# Mutating a minibinder against a MazG domain protein

The target was a MazG nucleotide pyrophosphohydrolase domain-containing protein from Caldanaerobius.

Target sequence: MIKEMEERIDRLLIDKGFKKEWDMIYTSLSRDWGEQFAMKVLKFYLMALITSEIGEYINAVKKGLGAQEEQEEWADIFIRLMNIPILDRFDAQKAVEGKMDKNEKRPYMYGTPQEGKR

Starting binder sequence: MSKKDKEKKKQRKELKAILKILRKAEQKLKKQKKQGNKDFDDMIKRVKGKDKAGAKQLKSAKKAFLGTAKKLIKALSAIMKKIEKRLA

Predicted structure:
């Protein structure tokens, strides 16, 4: 369940001091530039880290390091992705399920209906 | 030291720590952008002449990855410059 994994990752982030780091960034930048700016900075910071993990996965695939190492690099991407719902305090499972419901109603791949085209 | 001086010193310390954190993330992303450029080029070279559609798809994926990395590096750089200006 995404919810259970989110909770497990949340505990890791607390235990390893990442939440404390986020709180310092949020509080300090909010004082000078407001809460929306502080949150934007944190999201760009996390997105930069996520993109870096994607780069590590690309490298593992290119090198052909084997299924175990590729899966570990993929897991790093997923774990880092889960930081965003934890930071922004939204229910990741609900967000994914809501999007899946919409995707399942689409008649075509990539979300573009062909029905009604001339 | 006055209450105001203490607060300013704490704020400067925090902003310097934030700069270090953001610079480290920017440097990590720059490294991965450079590595990804090489990895995509190597993969494209391996399929070139064998699978034209696959090479085109890899070039599109390369553009998407490098473009995303460039956008984030630019955003982090702009944020860091804003913080540096505050510290000046």
């Amino acid at each position: 369940m995404i919810k259970e994994m989110e909770e497990r990752i949340d505990r890791l982030l607390i235990d390893k001091g990442f939440k404390k780091e986020w709180d310092m960034i949020y509080t300090s930048l909010s004082r000078d530039w407001g809460e929306q700016f502080a949150m934007k900075v944190l999201k760009f910071y996390l997105m930069a880290l996520i993109t870096s993990e994607i780069g590590e996965y690309i490298n593992a695939v290119k090198k052909g390091l084997g299924a175990q190492e590729e899966q570990e690099e993929w897991a790093d991407i997923f774990i880092r992705l889960m930081n965003i719902p934890i930071l922004d305090r939204f229910d990741a499972q609900k967000a994914v399920e809501g999007k899946m419901d919409k995707n399942e109603k689409r008649p075509y791949m990539y979300g573009t209906p062909q029905e009604g085209k001339r | 030291m006055s209450k105001k001086d203490k607060e300013k010193k704490k704020q400067r310390k925090e902003l310097k720590a934030i700069l270090k954190i953001l610079r480290k993330a920017e440097q990590k992303l720059k490294k991965q952008k450079k590595q990804g450029n090489k990895d995509f080029d190597d993969m494209i070279k391996r399929v070139k002449g064998k699978d034209k559609a696959g090479a085109k798809q890899l070039k599109s994926a390369k553009k998407a990855f490098l473009g995303t990395a460039k956008k984030l590096i630019k955003a982090l750089s702009a944020i860091m410059k804003k913080i540096e200006k505050r510290l000046a």

Every structure and effect on binding described here was a computational prediction, not a measurement.

## Candidate 1: Glu14 to Arg

Relative to the starting design, Glu14 to Arg strengthened the predicted association with the target. Glu14, in the binder's first helix, had rested against target Met24 and Ser28, with a hydrogen bond to Ser28 and a salt bridge to Arg31. Arginine still touched Ser28, but gave up both polar interactions and brought a positive charge close to that of Arg31. Nearby, binder Gln11 exchanged a hydrogen bond to target Ser28 for a packing contact.

Replacing a salt bridge with a pair of like charges would ordinarily be unfavorable, so the contacts did not explain the gain. Arg14 was carried forward.

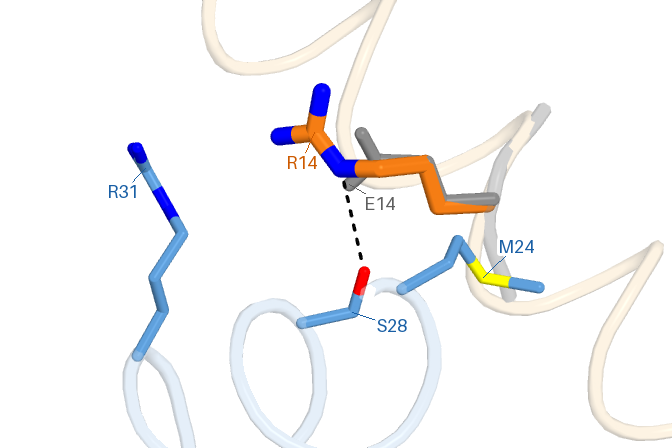
Glu14 to Arg beside target Met24, Ser28 and Arg31, with the old side chain in gray, the new one in orange and target residues in blue. Here and below, any dashes link polar atoms that lie close in one sampled model; a bond that most other predictions lack is treated as absent in the text.

## Candidate 2: Glu7 to Pro

When Glu7 to Pro was tried, modeled binding held steady. Glu7, early in the first helix, had formed a salt bridge with target Arg31, whereas proline made no lasting contact with the target. Binder Arg86 gained some packing against target Asp32.

Proline has neither a charge nor the backbone hydrogen that helices use for bonding. Its tolerance suggested that little depended on this salt bridge. The mutation was not kept.

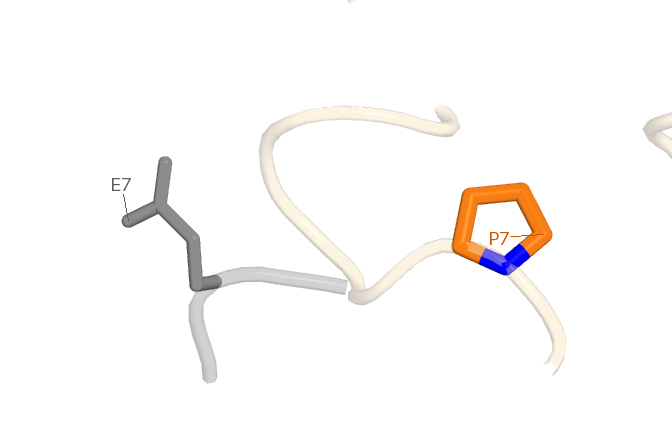
Glu7 to Pro, with the old binder laid onto the new pose and no target residue near enough to draw.

## Candidate 3: Glu7 to Asp, Asp39 to Asn and Arg86 to Ile

Once Glu7 to Asp, Asp39 to Asn and Arg86 to Ile were introduced, the predicted interaction weakened greatly. The shorter Asp7 preserved the salt bridge to target Arg31. Farther along the first helix, the neutral Asn39 kept a hydrogen bond to target Asn59 but lost the salt bridge to Lys62. In the second helix, Ile86 lay against target Trp33 as arginine had, but could not pair with Asp32.

The removal of two charge pairs was a plausible cause, although their separate costs could not be told apart. All three mutations were discarded.

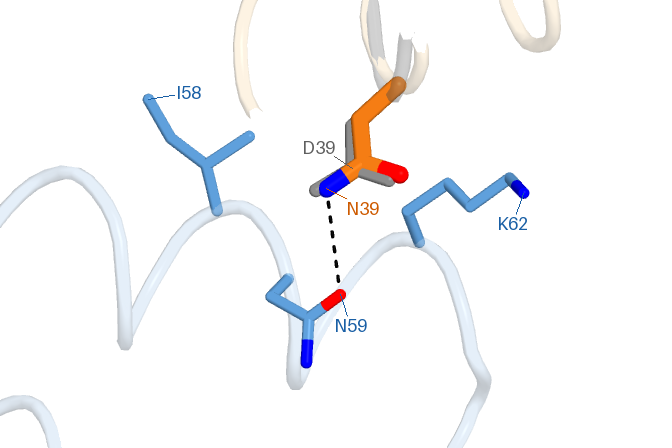
Asp39 to Asn beside target Ile58, Asn59 and Lys62.

## Candidate 4: Ile79 to Met

Ile79 to Met was predicted to be a wash. In the second helix, Ile79 had touched target Val41 and Phe44. The longer, more flexible methionine reached Phe37 and Lys40 as well, and binder Leu15 came into contact with target Trp33.

The wider reach brought no evident benefit, perhaps because holding a flexible side chain in place offset the extra packing. Ile79 was retained.

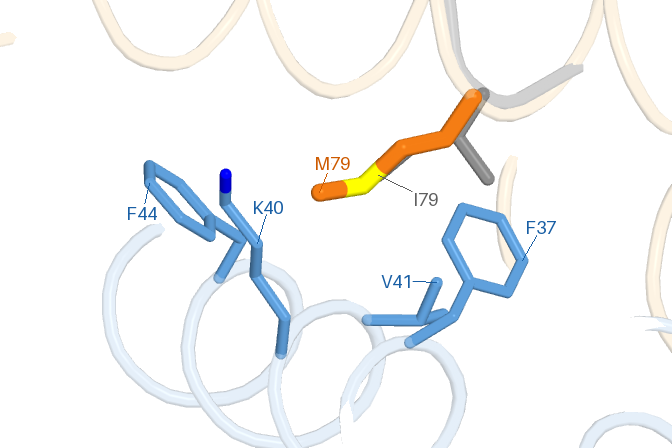
Ile79 to Met among target Phe37, Lys40, Val41 and Phe44.

## Candidate 5: Leu19 to Ile, Gln32 to Lys and Ala75 to Val

Modeling suggested that, with Leu19 to Ile, Gln32 to Lys and Ala75 to Val, the binder gained affinity for the target. Gln32, in the first helix, had touched target Ser52 and Gly55 and hydrogen-bonded to the backbone of Glu56. Lysine stayed against Ser52 and formed a salt bridge with the acidic side chain of Glu56.

In the second helix, Val75 offered target Phe44 a larger hydrophobic group than alanine had. Binder position 19 had no stable target contact before or after. Elsewhere, binder Gln35 gained contact with target Asn59, while binder Ile79 lost contact with Phe44.

The new salt bridge was an attractive explanation, but no mutation was tested alone. All three joined Arg14 in the best design so far.

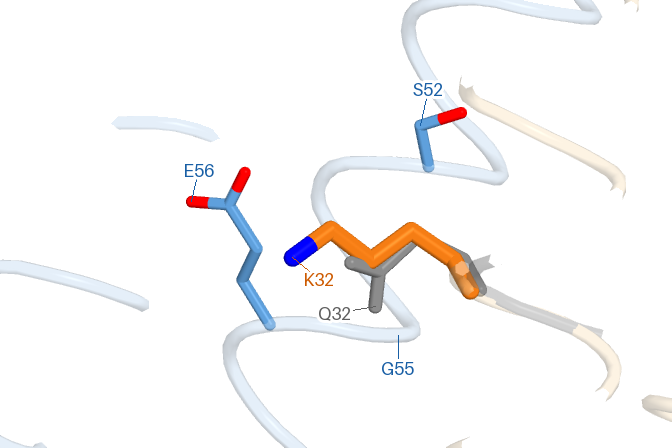
Gln32 to Lys beside target Ser52, Gly55 and Glu56.

## Candidate 6: Ile18 to Arg, Ile21 to Val and Leu72 to Glu

Relative to the best design so far, Ile18 to Arg, Ile21 to Val and Leu72 to Glu severely weakened the predicted association. In the first helix, Ile18 had nestled against target Met24, Ile25 and Leu29, and Ile21 against target Glu21, Ile25 and Tyr45. Leu72, in the second helix, had met target Met47 and Thr51.

The candidate could not be placed reliably on the target, so its new contacts were unknown. Two charged side chains at largely nonpolar sites probably did harm, since burying a charge strips away its water, but the smaller valine may also have contributed. None of the mutations was kept.

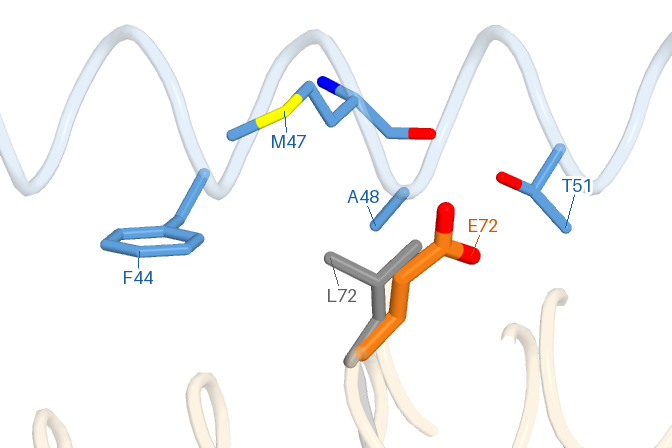
Leu72 to Glu, with the candidate laid onto the earlier design's pose beside target Phe44, Met47, Ala48 and Thr51.

## Candidate 7: Glu7 to Ala, Phe40 to Ile and Leu76 to Phe

When Glu7 to Ala, Phe40 to Ile and Leu76 to Phe were tried, modeled binding dropped sharply. Ala7 lost the salt bridge to target Arg31, while Ile40, in the first helix, touched target Ile58 as phenylalanine had. In the second helix, Leu76 had only grazed target Phe44, Tyr45 and Ala48, and the new ring pressed against all three.

Because proline had been tolerated at binder position 7, suspicion fell on the other two mutations. Phe76 may have been too bulky, or Ile40 too small, but the contacts did not settle the matter. The candidate was set aside.

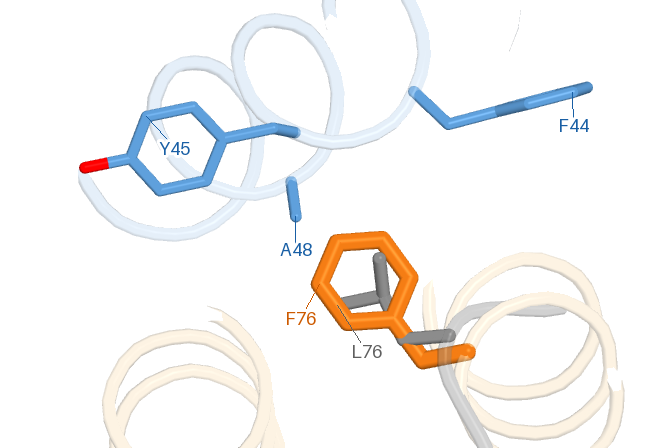
Leu76 to Phe beside target Phe44, Tyr45 and Ala48.

## Candidate 8: Ile21 to Arg, Leu72 to Phe and Leu76 to Phe

Once Ile21 to Arg, Leu72 to Phe and Leu76 to Phe were introduced, the computed interaction became far weaker. Binder Arg21 gained a salt bridge with target Glu21 and stayed against Tyr45, but lost the hydrophobic contact with Ile25. Phe72 kept target Met47 and exchanged Thr51 for Phe44 and Ala48, while Phe76 again met Phe44, Tyr45 and Ala48. Binder Leu29 lost its contact with target Ala48.

Two rings one helical turn apart may have crowded this patch. Both candidates containing Phe76 had fared very poorly, though neither isolated it. These mutations were also dropped.

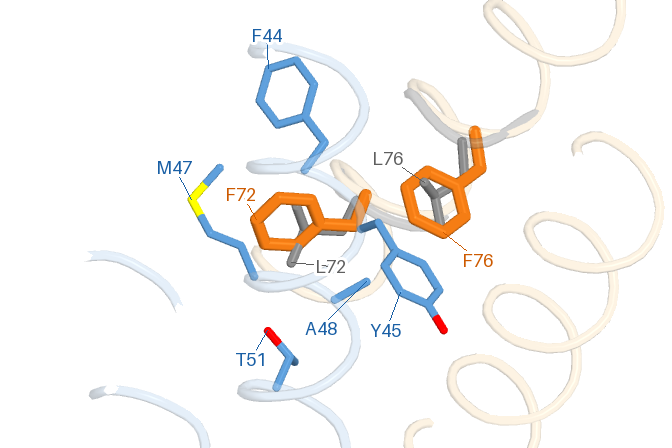
Leu72 to Phe and Leu76 to Phe beside target Phe44, Tyr45, Met47, Ala48 and Thr51.

## Candidate 9: Lys28 to Asp

Lys28 to Asp was expected to make little difference to binding. Binder Lys28, in the first helix, had lain against target Ser52 and formed a salt bridge with Glu56. Aspartate only brushed Ser52 and lost the bridge, and binder Gln35 lost contact with target Asn59.

The charge reversal may have been tolerated because binder Lys32 still paired with Glu56. Lys28 remained in place.

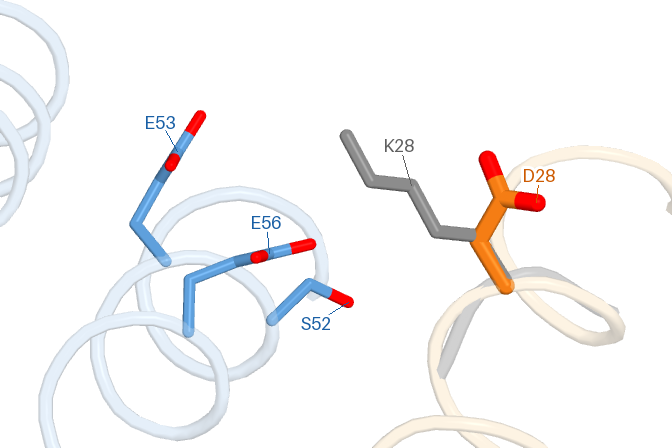
Lys28 to Asp near target Ser52, Glu53 and Glu56.

## Candidate 10: Gln11 to Leu, Val75 to Met and Ile79 to Met

Modeling suggested that, with Gln11 to Leu, Val75 to Met and Ile79 to Met, the binder lost affinity. Gln11, in the first helix, had touched target Ser28 and Arg31 and made hydrogen bonds to Asp32 and the backbone of Ser28. Leucine, whose side chain cannot form hydrogen bonds, kept only the packing against Ser28. Binder Glu7 also lost its hold on target Arg31.

Met75 touched target Phe44 as valine had, and Met79 again extended from Val41 to Phe37, Lys40 and Phe44. Since Met79 alone had been neutral in an earlier design, the lost polar network was a reasonable suspect, although Met75 could not be cleared. The candidate was not kept.

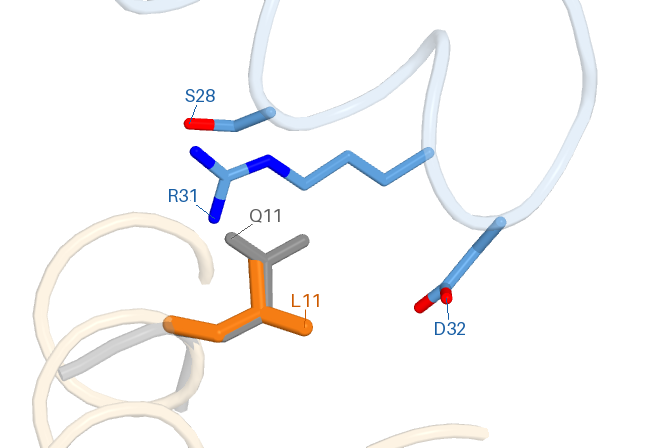
Gln11 to Leu beside target Ser28, Arg31 and Asp32.

## Candidate 11: Leu72 to Ala

Relative to the best design so far, Leu72 to Ala weakened the predicted association. Leucine had reached target Met47 and Thr51, whereas alanine touched only Ala48. Binder Leu76 also settled against Ala48.

As a single mutation, this gave direct evidence that position 72 mattered, probably because a methyl group could not cover the surface that leucine had buried. Leu72 was retained.

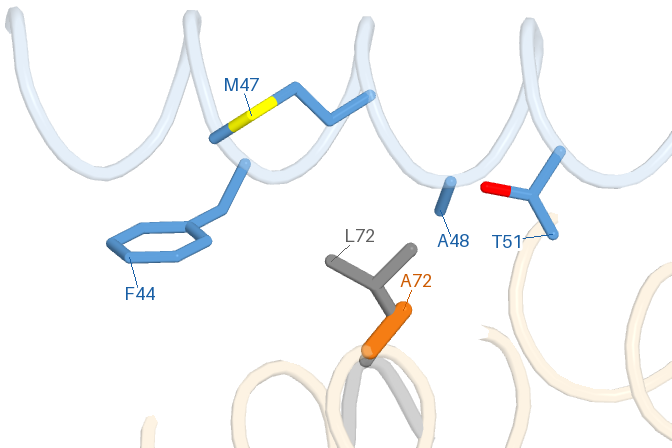
Leu72 to Ala beside target Phe44, Met47, Ala48 and Thr51.

## Candidate 12: Val47 to Ala

When Val47 to Ala was tried, modeled binding stayed about level. Neither side chain made a persistent target contact from this site late in the first helix. The neighboring binder residue, Arg46, lost its hydrogen bond to the backbone of target Lys62, apparently at little cost. The mutation was not carried forward.

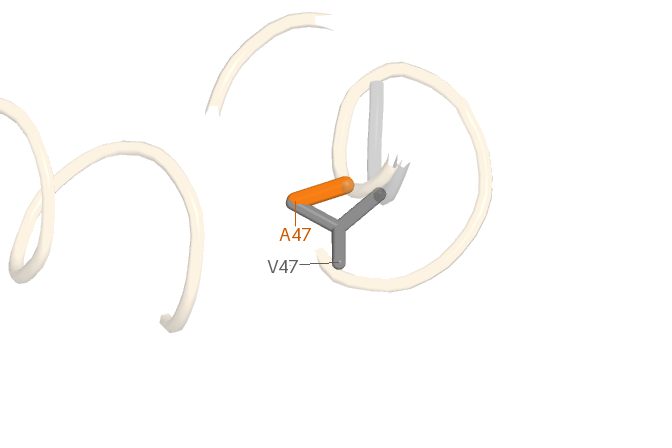
Val47 to Ala, with no target residue near enough to draw.

## Candidate 13: Leu76 to Ile

Once Leu76 to Ile was introduced, the predicted interaction persisted essentially unaltered. Leucine's light contacts with target Phe44, Tyr45 and Ala48 gave way to firmer packing against Phe44 alone. The two side chains are equal in size, so the site seemed to accept a change in branching at constant bulk. Leu76 stayed.

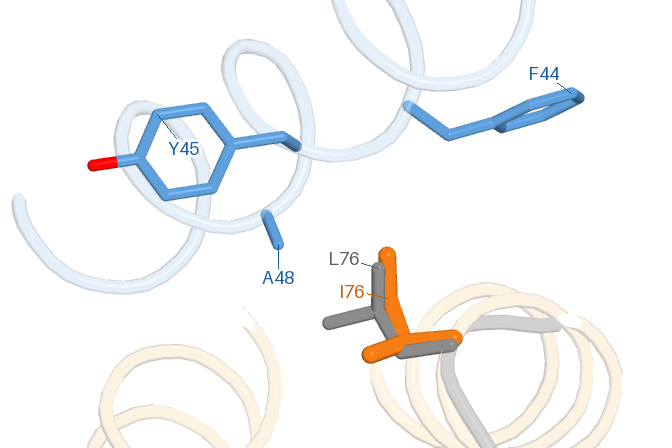
Leu76 to Ile beside target Phe44, Tyr45 and Ala48.

## Candidate 14: Leu22 to Met

Leu22 to Met was likely a wash, according to the predictions. From the first helix, both side chains rested on target Val41 and Tyr45, and in the candidate binder Leu76 also packed against target Ala48. One medium-sized hydrophobic residue appeared to serve as well as another. Leu22 was retained.

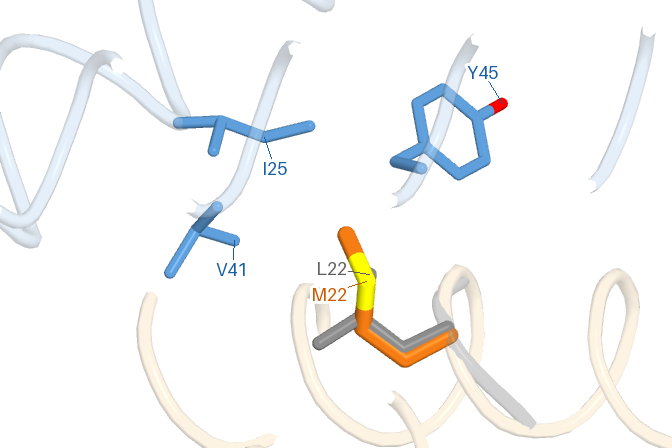
Leu22 to Met beside target Ile25, Val41 and Tyr45.

## Candidate 15: Glu7 to Thr

Modeling suggested that, with Glu7 to Thr, the binder retained its affinity. The short, neutral threonine scarcely reached target Arg31 and could not replace glutamate's salt bridge. Like the proline result, this implied that the bridge was dispensable. The best design so far was unchanged.

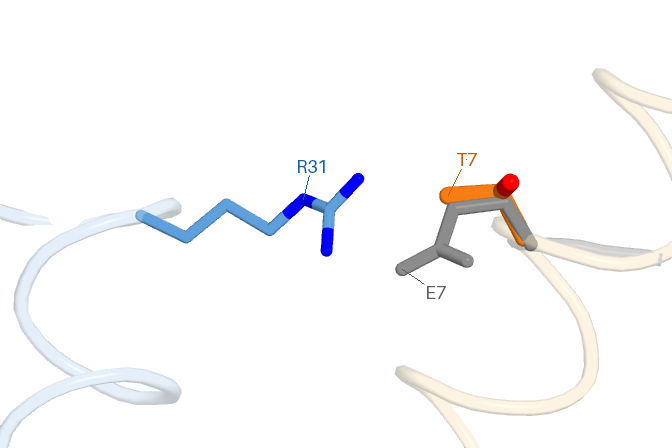
Glu7 to Thr near target Arg31.

## Candidate 16: Arg14 to Glu, Arg46 to Tyr and Ala69 to Asn

Relative to the best design so far, Arg14 to Glu, Arg46 to Tyr and Ala69 to Asn weakened the predicted association. Glu14 recovered its hydrogen bond to target Ser28 and its salt bridge to Arg31, while binder Glu7 lost its own bridge to Arg31 and binder Gln11 lost packing against Ser28. Arg46 had hydrogen-bonded to the backbone of target Lys62 despite their like charges, whereas tyrosine made no stable contact. Position 69, in the second helix, only skimmed target Thr51 as either residue.

The loss agreed with the earlier preference for Arg14, although the other mutations could have shared the blame. None was kept.

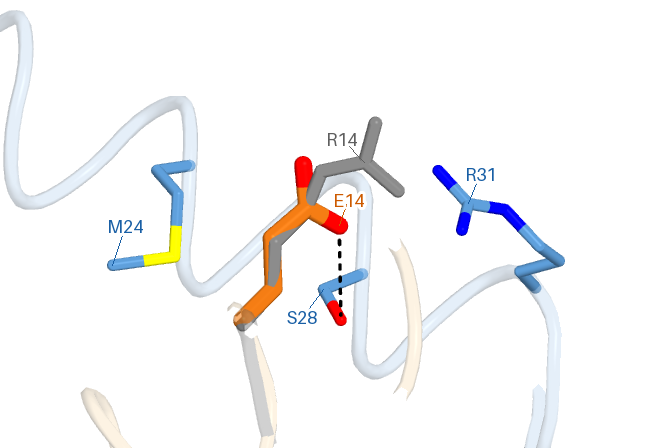
Arg14 to Glu beside target Met24, Ser28 and Arg31.

## The final design

Candidate 5 was the best overall, and its predicted binding was far better than that of the starting design. It carried Glu14 to Arg, Leu19 to Ile, Gln32 to Lys and Ala75 to Val, and its interface was modeled with confidence.

Final binder sequence: MSKKDKEKKKQRKRLKAIIKILRKAEQKLKKKKKQGNKDFDDMIKRVKGKDKAGAKQLKSAKKAFLGTAKKLIKVLSAIMKKIEKRLA

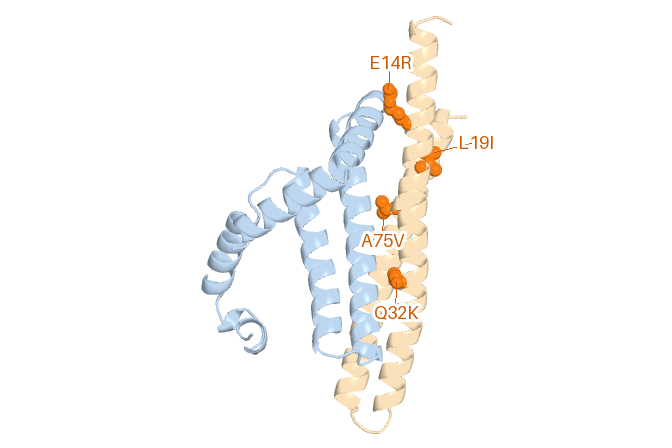
The final complex, with the target in pale blue, the binder in pale orange and the side chains that differ from the start as orange spheres.

## What this target wanted from a binder

The predictions favored a hydrophobic center made largely of medium-sized aliphatic side chains. Binder Ile18, Ile21 and Leu22 covered the patch around target Ile25, Val41 and Tyr45, while binder Leu72, Val75 and Ile79 followed the target helix from Thr51 to Val41. Leucine was preferred over alanine at position 72, whereas similar-sized hydrophobic replacements were tolerated at 22, 76 and 79. Binder Phe40 and Phe65 extended the packing to target Ile58, though neither was tested alone.

Around this center, the favored design used polar side chains: Gln11 hydrogen-bonded to target Ser28 and Asp32, and Lys32, Asp39 and Arg86 paired with target Glu56, Lys62 and Asp32, respectively. Support for these came only from combined mutations. Arginine was favored over glutamate at binder position 14 for reasons the contacts did not reveal, while the salt bridges from positions 7 and 28 could each be spared.

The predictions disfavored combinations that put charges at binder positions 18, 21 or 72, placed phenylalanine at 72 or 76, or removed the polar interactions of 11, 39 and 86. Additional contacts alone were no assurance of better predicted binding.